Side chains at the interface of a nanobody and abrin-c

Target, the ricin B-type lectin domain of abrin-c from Abrus precatorius: TSPFVTSISGYSDLCMQAQGSNVWLADCDNNKKEQQWALYTDGSIRSVQNTNNCLTSKDHKQGSPIVLMACSNGWASQRWLFKNDGSIYNLHDDMVMDVKRSDPSLKEIILHPYHGKPNQIWLTL

Starting nanobody: QVQLVESGGGLVQPGRSLRLSCAASGYPVRYFTRAWYRQAPGKQRELVASITFDGITNYADSVKGRFTISRDNGKNTVYLQMNSLKPEDTAVYYCNVGKGWYWGQGTQVTVSS

Computed backbone of the complex, before any changes:
């Protein structure tokens, strides 16, 4: 089956970008494969550069960084839902992706309880 | 995922005013930069005005002082007040969210004597 490939825009109109195992927001660039994400029906969000790299809640705790780790079948830390409230939600942890302190310069996207403020709201194509 | 509906266009005489509206439904678009673009026949689409989620505005030089972008986040709507209209403002005006990510259908503005 073919995944849905998209860029993911967030806070300050920046785009989610992979850099090794790290993930942060950077200026959007349609030509950068680092900003292309494959959304699989199993709920995983994978880097187009390497579809065995899944967005993962590293520690399952509030404030835990979201990083790329090898995809593992059945691993709840790698399962995400794009909700109509604009959040990217992890059911197991009952938390969402959050731009740390609303400050993209910190280069951290973290797991955080839903508040609905701009740093938790995402847009796909 | 995001639906944008423009309204308020029409045929007006030079020197008159129009107010364009762009309503979005069902998604929190207010957290992204919203903008008005326009495209005249045979020309490239150009930015007219933008407003960031925190209220910072920017305008094309050709419209500064005449056009004002504003918003009503309670109505999930962005507006373009166009004063002192000139024939060169004739174009289809498009609402945009996310710096080119989602577009409305466009509304025609024609300024002619």
């Amino acid at each position: 089956t073919s995944p849905f490939v998209t860029s993911i825009s967030g806070y300050s109109d920046l785009c989610m970008q992979a850099q090794g195992s790290n993930v942060w927001l950077a200026d959007c660039d349609n030509n950068k494969k680092e900003q292309q994400w494959a959304l699989y029906t199993d709920g995983s969000i994978r880097s187009v550069q390497n579809t065995n790299n899944c967005l993962t809640s590293k520690d399952h705790k509030q404030g835990s960084p979201i990083v790329l780790m090898a995809c593992s079948n059945g691993w709840a830390s790698q399962r995400w839902l794009f909700k109509n409230d604009g959040s990217i939600y992890n059911l197991h942890d009952d938390m969402v992706m959050d731009v740390k302190r609303s400050d993209p310069s910190l280069k951290e996207i973290i797991l955080h309880p839903y508040h609905g403020k701009p740093n938790q709201i995402w847009l796909t194509l | 995922q995001v639906q944008l509906v423009e309204s308020g266009g029409g045929l007006v005489q030079p020197g008159r005013s129009l107010r364009l509206s762009c309503a979005a439904s069902g998604y929190p678009v207010r957290y992204f930069t919203r903008a008005w673009y326009r495209q005249a026949p045979g020309k490239q689409r150009e930015l007219v005005a933008s407003i960031t989620f925190d209220g910072i505005t920017n305008y094309a030089d050709s419209v500064k002082g005449r056009f004002t972008i504003s918003r009503d986040n309670g109505k999930n709507t962005v507006y373009l007040q166009m004063n002192s209209l000139k024939p060169e403002d004739t174009a289809v005006y498009y609402c945009n969210v996310g710096k080119g990510w989602y577009w409305g259908q466009g509304t025609q503005v024609t300024v002619s004597s």

The site brings together the target's Ser7 and Ser9 to Asp13, Lys83 to Gly86, Gly116 to Pro118, and Ile121 to Leu125, a mixture of strands and loops. Numbering runs sequentially along each chain rather than by an antibody scheme. All structures and binding effects here are computed, not measured in a laboratory. Each step makes a substitution in the running best, initially the starting nanobody, and is judged against it.

The binder's Tyr102, in CDR3, rests against target Leu123 and Thr124 and hydrogen-bonds to the Thr124 backbone. Does Y102F gain or lose affinity? It is predicted to lose affinity. The model cannot place this variant reliably, but phenylalanine lacks the hydroxyl, so the missing hydrogen bond is a plausible cause.

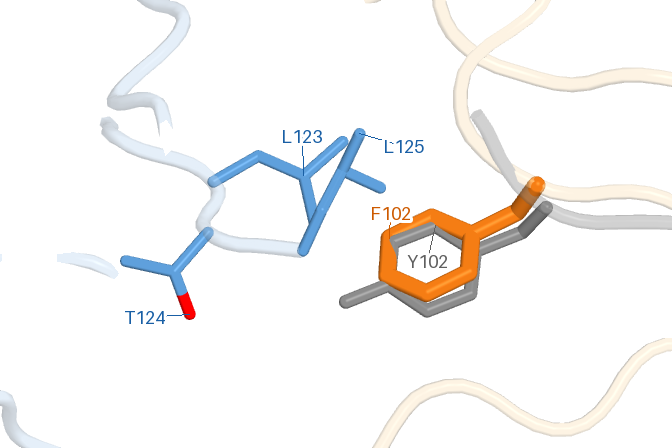
Y102F near target Leu123, Thr124 and Leu125, with the old side chain gray, the new one orange and target residues blue. In every panel, a dashed line is a polar contact in that particular model; the description keeps to bonds found in a majority of the models.

In CDR1, the binder's Pro28 lies against target Asp85 and Gly86. Could P28N strengthen binding? No, predicted binding drops sharply, and no dependable pose emerges. Proline restricts the backbone, and the more flexible asparagine may let the loop lose its shape.

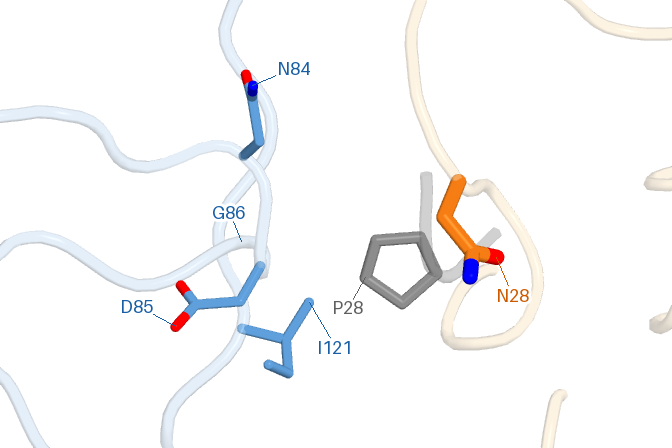
P28N near target Asp85 and Gly86.

The binder's Tyr31, also in CDR1, contacts target Pro118 and Ile121 and hydrogen-bonds to the Gly116 backbone. Does Y31H improve the fit? Yes, modelled binding improves greatly, and this variant becomes the running best. Histidine keeps both packing partners but drops the hydrogen bond, so the contacts alone do not explain the gain. A smaller ring may simply sit more comfortably here.

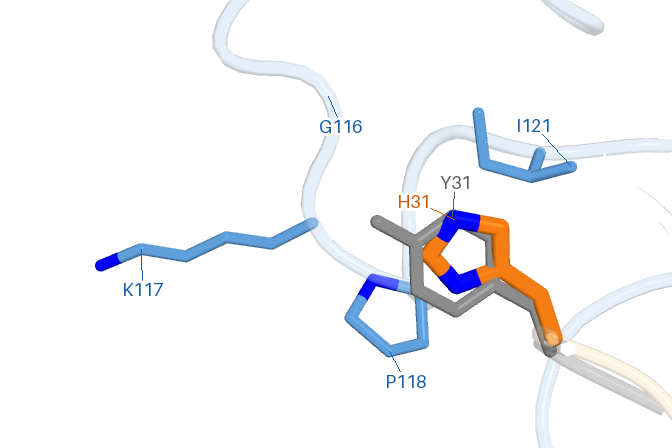
Y31H near target Gly116, Pro118 and Ile121.

The binder's Tyr27, in CDR1, meets target Gly86 and Leu123 and hydrogen-bonds to the Trp122 backbone. Is Y27F an improvement? No, it is a large predicted regression. Its placement is uncertain, but without the hydroxyl the ring probably loses its tether to the target's main chain.

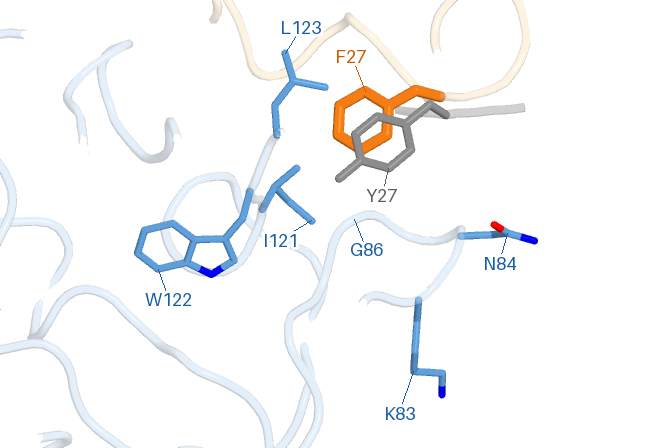
Y27F near target Gly86, Trp122 and Leu123.

In CDR3, the binder's Trp101 spreads across target Ser7, Ile8, Ser9, Cys15 and Leu123 to Leu125. Does W101Q make the association less stable? Yes, the complex is expected to be much less stable. Glutamine reaches only target Leu125, suggesting that a slim polar chain cannot cover this patch as a broad ring does.

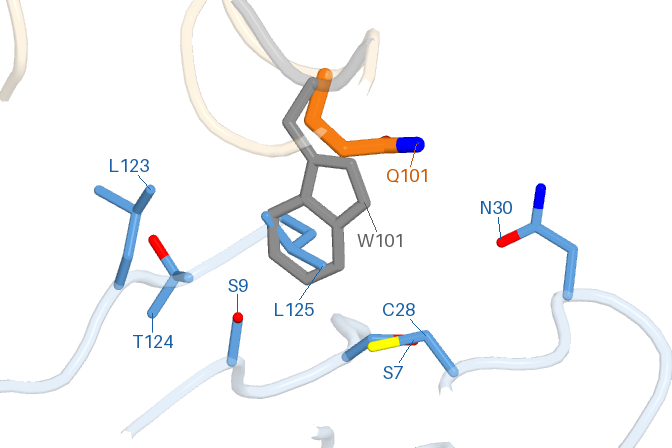
W101Q near target Ser7, Ser9 and Leu123 to Leu125.

With His31 in place, the binder's Tyr102 touches target Leu123 and still hydrogen-bonds to the Thr124 backbone. Does Y102F gain or lose affinity in this setting? Computed affinity falls. Phenylalanine contacts target Leu123 and Leu125, but the hydrogen bond is gone, and the binder's Trp101 loses touch with target Thr124. The hydroxyl may help position this part of CDR3.

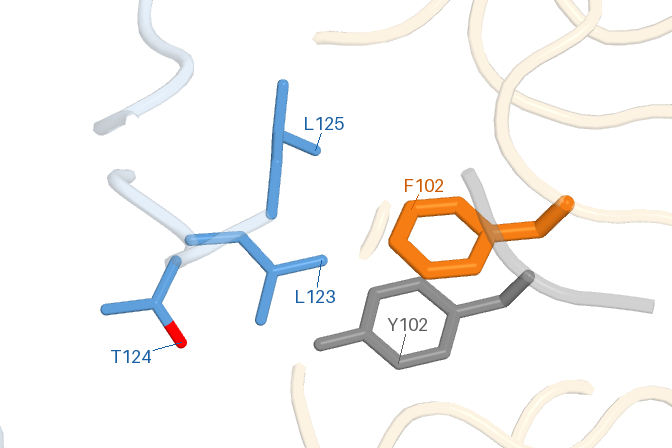
Y102F near target Leu123, Thr124 and Leu125.

The binder's Phe32, in CDR1, nestles among target Ser9, Gly10, Ile121, Trp122 and Leu123. Could F32W boost binding? No, it likely reduces binding a great deal, and the model finds no convincing arrangement. The larger indole may not fit between these two stretches of the target.

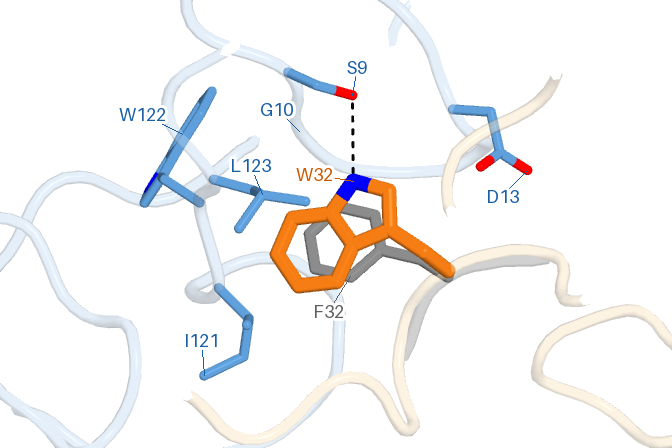
F32W near target Ser9, Gly10 and Ile121 to Leu123.

The same Phe32 presents a nonpolar ring to target Gly10, Ile121 and their neighbors. Does F32Q improve complementarity? No, predicted binding worsens markedly, with no trustworthy pose. Glutamine gives up the flat surface and probably brings an amide where it has few hydrogen-bonding partners.

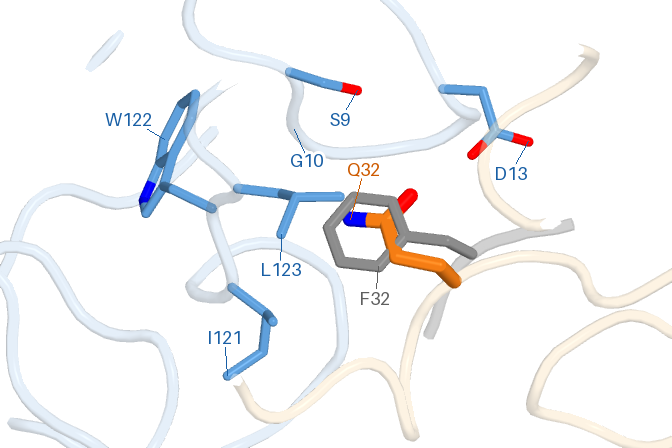
F32Q near target Ser9, Gly10 and Ile121 to Leu123.

The binder's Trp101 bridges the target's Ser7 to Ser9 and Leu123 to Leu125 segments. Does W101I represent an improvement? No, the model indicates a large regression and leaves the pose unresolved. Isoleucine is hydrophobic but short and branched, which suggests that shape matters here as well as nonpolar character.

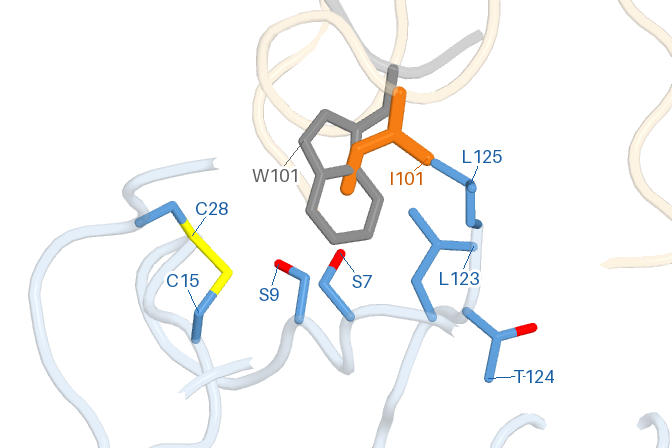
W101I near target Ser7, Ser9, Cys15 and Leu123 to Leu125.

The binder's Tyr27 lies on target Gly86 and Leu123 while bonding to the Trp122 backbone. Does Y27W destabilize the association? Yes, predicted stability falls steeply. Tryptophan keeps these interactions and adds target Lys83 and Asn84, but the binder's Trp101 loses target Leu123 and Thr124. The bulkier ring may shift the nanobody, gaining local contacts at the expense of CDR3.

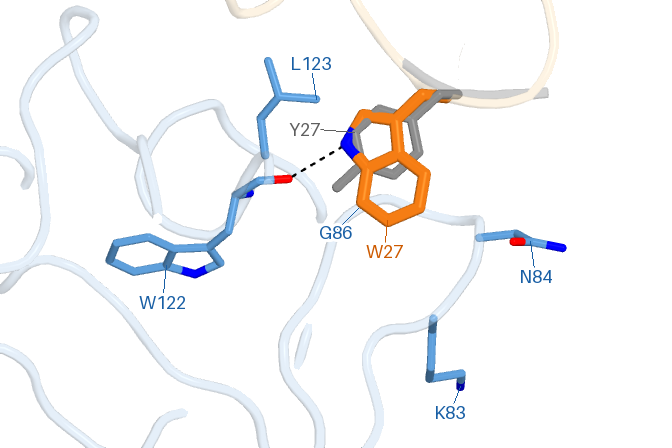
Y27W near target Lys83, Asn84, Gly86, Trp122 and Leu123.

In CDR2, the binder's Phe53 sits against target Tyr11, Ser12 and Pro118. Does F53Y gain or lose affinity? It is predicted to lose a great deal. With no reliable pose, the cause is uncertain, though the added hydroxyl may be crowded or buried without a partner.

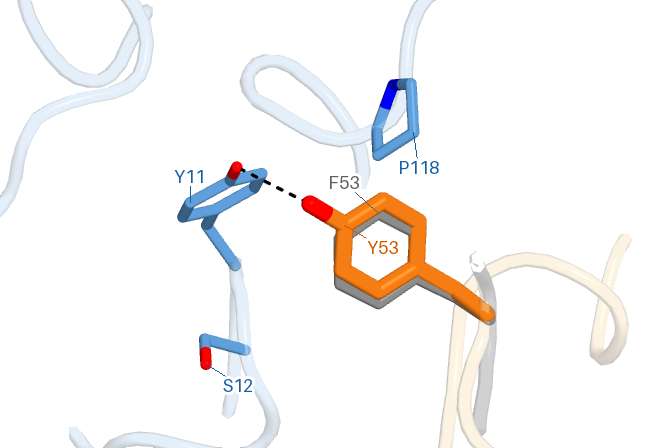
F53Y near target Tyr11, Ser12 and Pro118.

The binder's His31 leans on target Pro118 and Ile121. Could H31V strengthen binding? No, modelled binding becomes far weaker. Valine touches the same residues, so the contacts do not account for the loss. Since tyrosine also trails histidine, a compact, flat ring may suit this spot best.

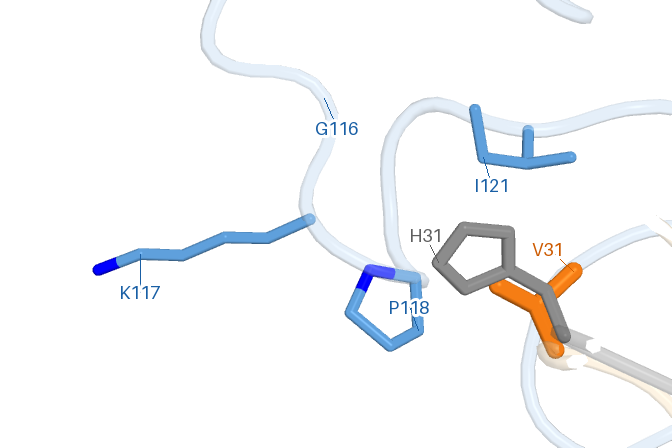
H31V near target Pro118 and Ile121.

The binder's Trp101 covers target Ser7 to Ser9, Cys15 and Leu123 to Leu125. Does W101F improve the fit? Yes, predicted binding improves, and this variant, carrying His31 too, becomes the running best. Phenylalanine lets go of target Ile8 and Cys15 but keeps the rest. It probably supplies the flat face that glutamine and isoleucine lack, with less bulk to accommodate than tryptophan.

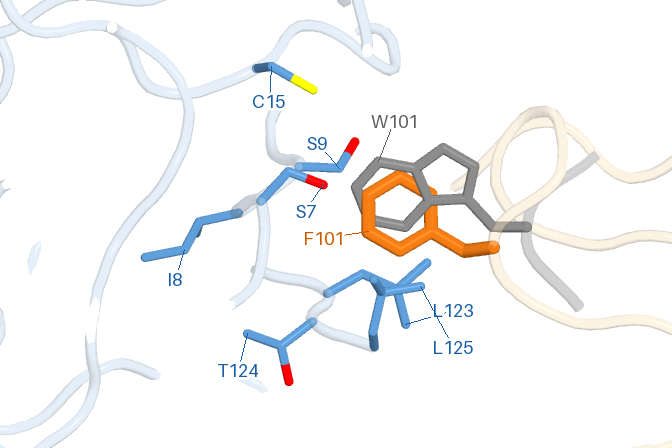
W101F near target Ser7 to Ser9, Cys15 and Leu123 to Leu125.

The binder's Phe101 now rests on target Ser7, Ser9 and Leu123 to Leu125. Is F101R an improvement? No, it is a predicted regression. Arginine hydrogen-bonds to both serines and packs against Ser9 and Leu123, but gives up Thr124 and Leu125. The binder's Tyr102 also stops packing against target Thr124. The new polar bonds apparently do not repay the lost packing.

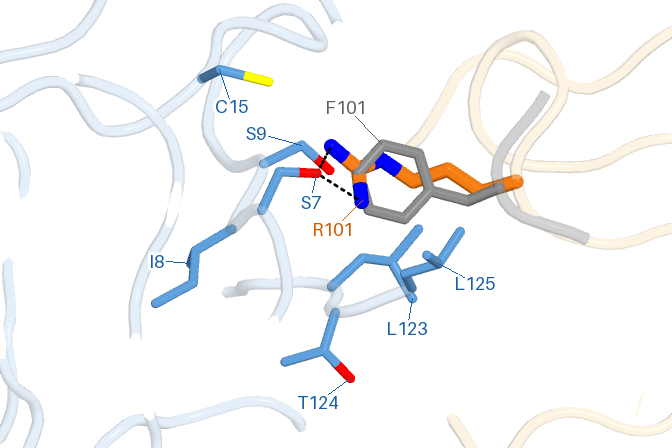
F101R near target Ser7, Ser9 and Leu123 to Leu125.

The binder's Phe32 occupies the space between target Ser9 and Gly10 and Ile121 to Leu123. Does F32E make the association less stable? Yes, it is computed to be far less stable, with no well-defined pose. Burying a carboxylate is generally costly, and nearby target Asp13 could repel it.

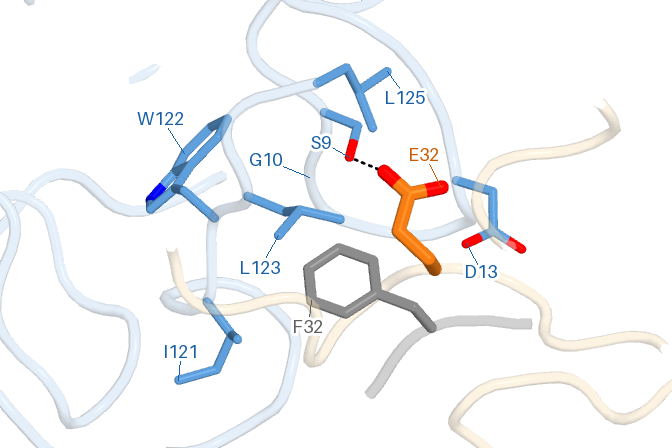
F32E near target Gly10, Asp13 and Ile121 to Leu123.

The ring of the binder's Phe32 meets target Ser9, Gly10 and Ile121 to Leu123. Does F32Y gain or lose affinity? Predicted affinity drops substantially, and the placement is doubtful. Even an extra hydroxyl seems unwelcome. Together with the other substitutions here, this suggests a snug space for a nonpolar ring.

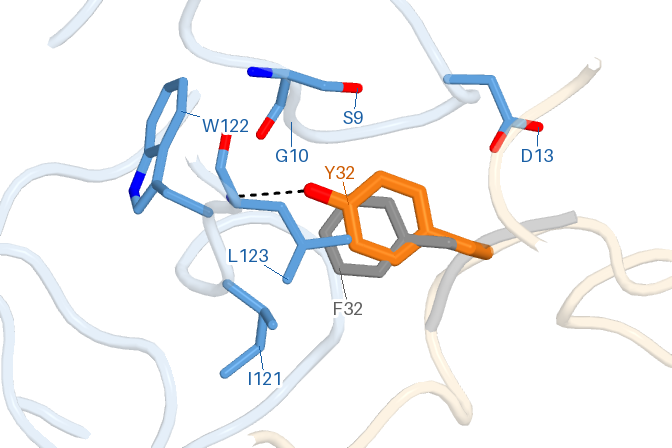
F32Y near target Ser9, Gly10 and Ile121 to Leu123.

The binder's Pro28 contacts target Asp85 and Gly86. Could P28T boost binding? No, expected binding is much weaker. Threonine touches target Ile121 instead, and the binder's Tyr27 loses Gly86, Leu123 and its bond to the Trp122 backbone. The binder's Phe101 picks up target Cys15, apparently little compensation. As with asparagine, removing proline may undo the loop shape that positions Tyr27.

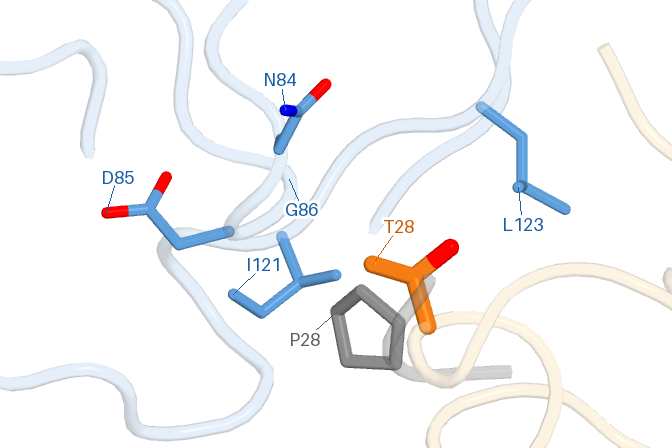
P28T near target Asp85, Gly86 and Ile121.

The best design overall is Y31H/W101F, with a confidently modelled interface and far better predicted binding than the start: QVQLVESGGGLVQPGRSLRLSCAASGYPVRHFTRAWYRQAPGKQRELVASITFDGITNYADSVKGRFTISRDNGKNTVYLQMNSLKPEDTAVYYCNVGKGFYWGQGTQVTVSS

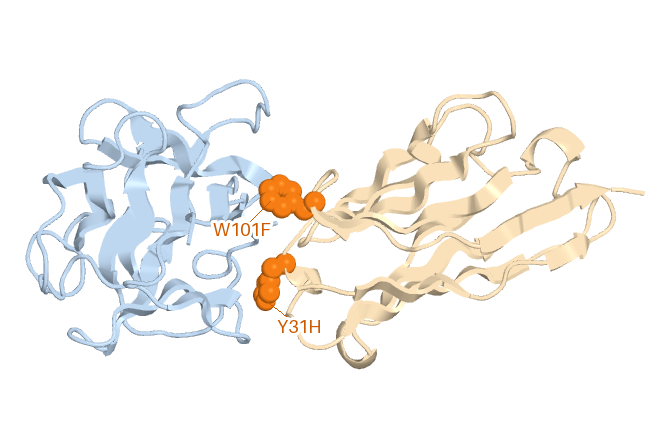
The final complex, with the target pale blue, the binder pale orange and the Y31H/W101F side chains as orange spheres.

The predictions favor a binder that lays rings of the right size around the target's Ile121 to Leu125 stretch. Phenylalanine is preferred at binder position 32, between that stretch and target Ser9 and Gly10, and at 101, over target Ser7, Ser9 and Leu123 to Leu125. Against target Pro118, the model favors histidine at binder position 31 and phenylalanine at 53. Tyrosines at 27 and 102 hydrogen-bond to the backbones of target Trp122 and Thr124, while proline at 28 appears to hold CDR1 in shape. The binder's Thr33 hydrogen-bonds to target Asp13 and its Lys99 lies against that residue, though neither is varied here.

The predictions argue against removing the hydroxyls at 27 and 102, adding them at 32 or 53, enlarging the rings at 27 or 32, replacing Pro28, or trading the rings at 31, 32 and 101 for the branched, polar or charged chains tried. Extra contacts are no guarantee of better modelled binding, since both favored substitutions give some up.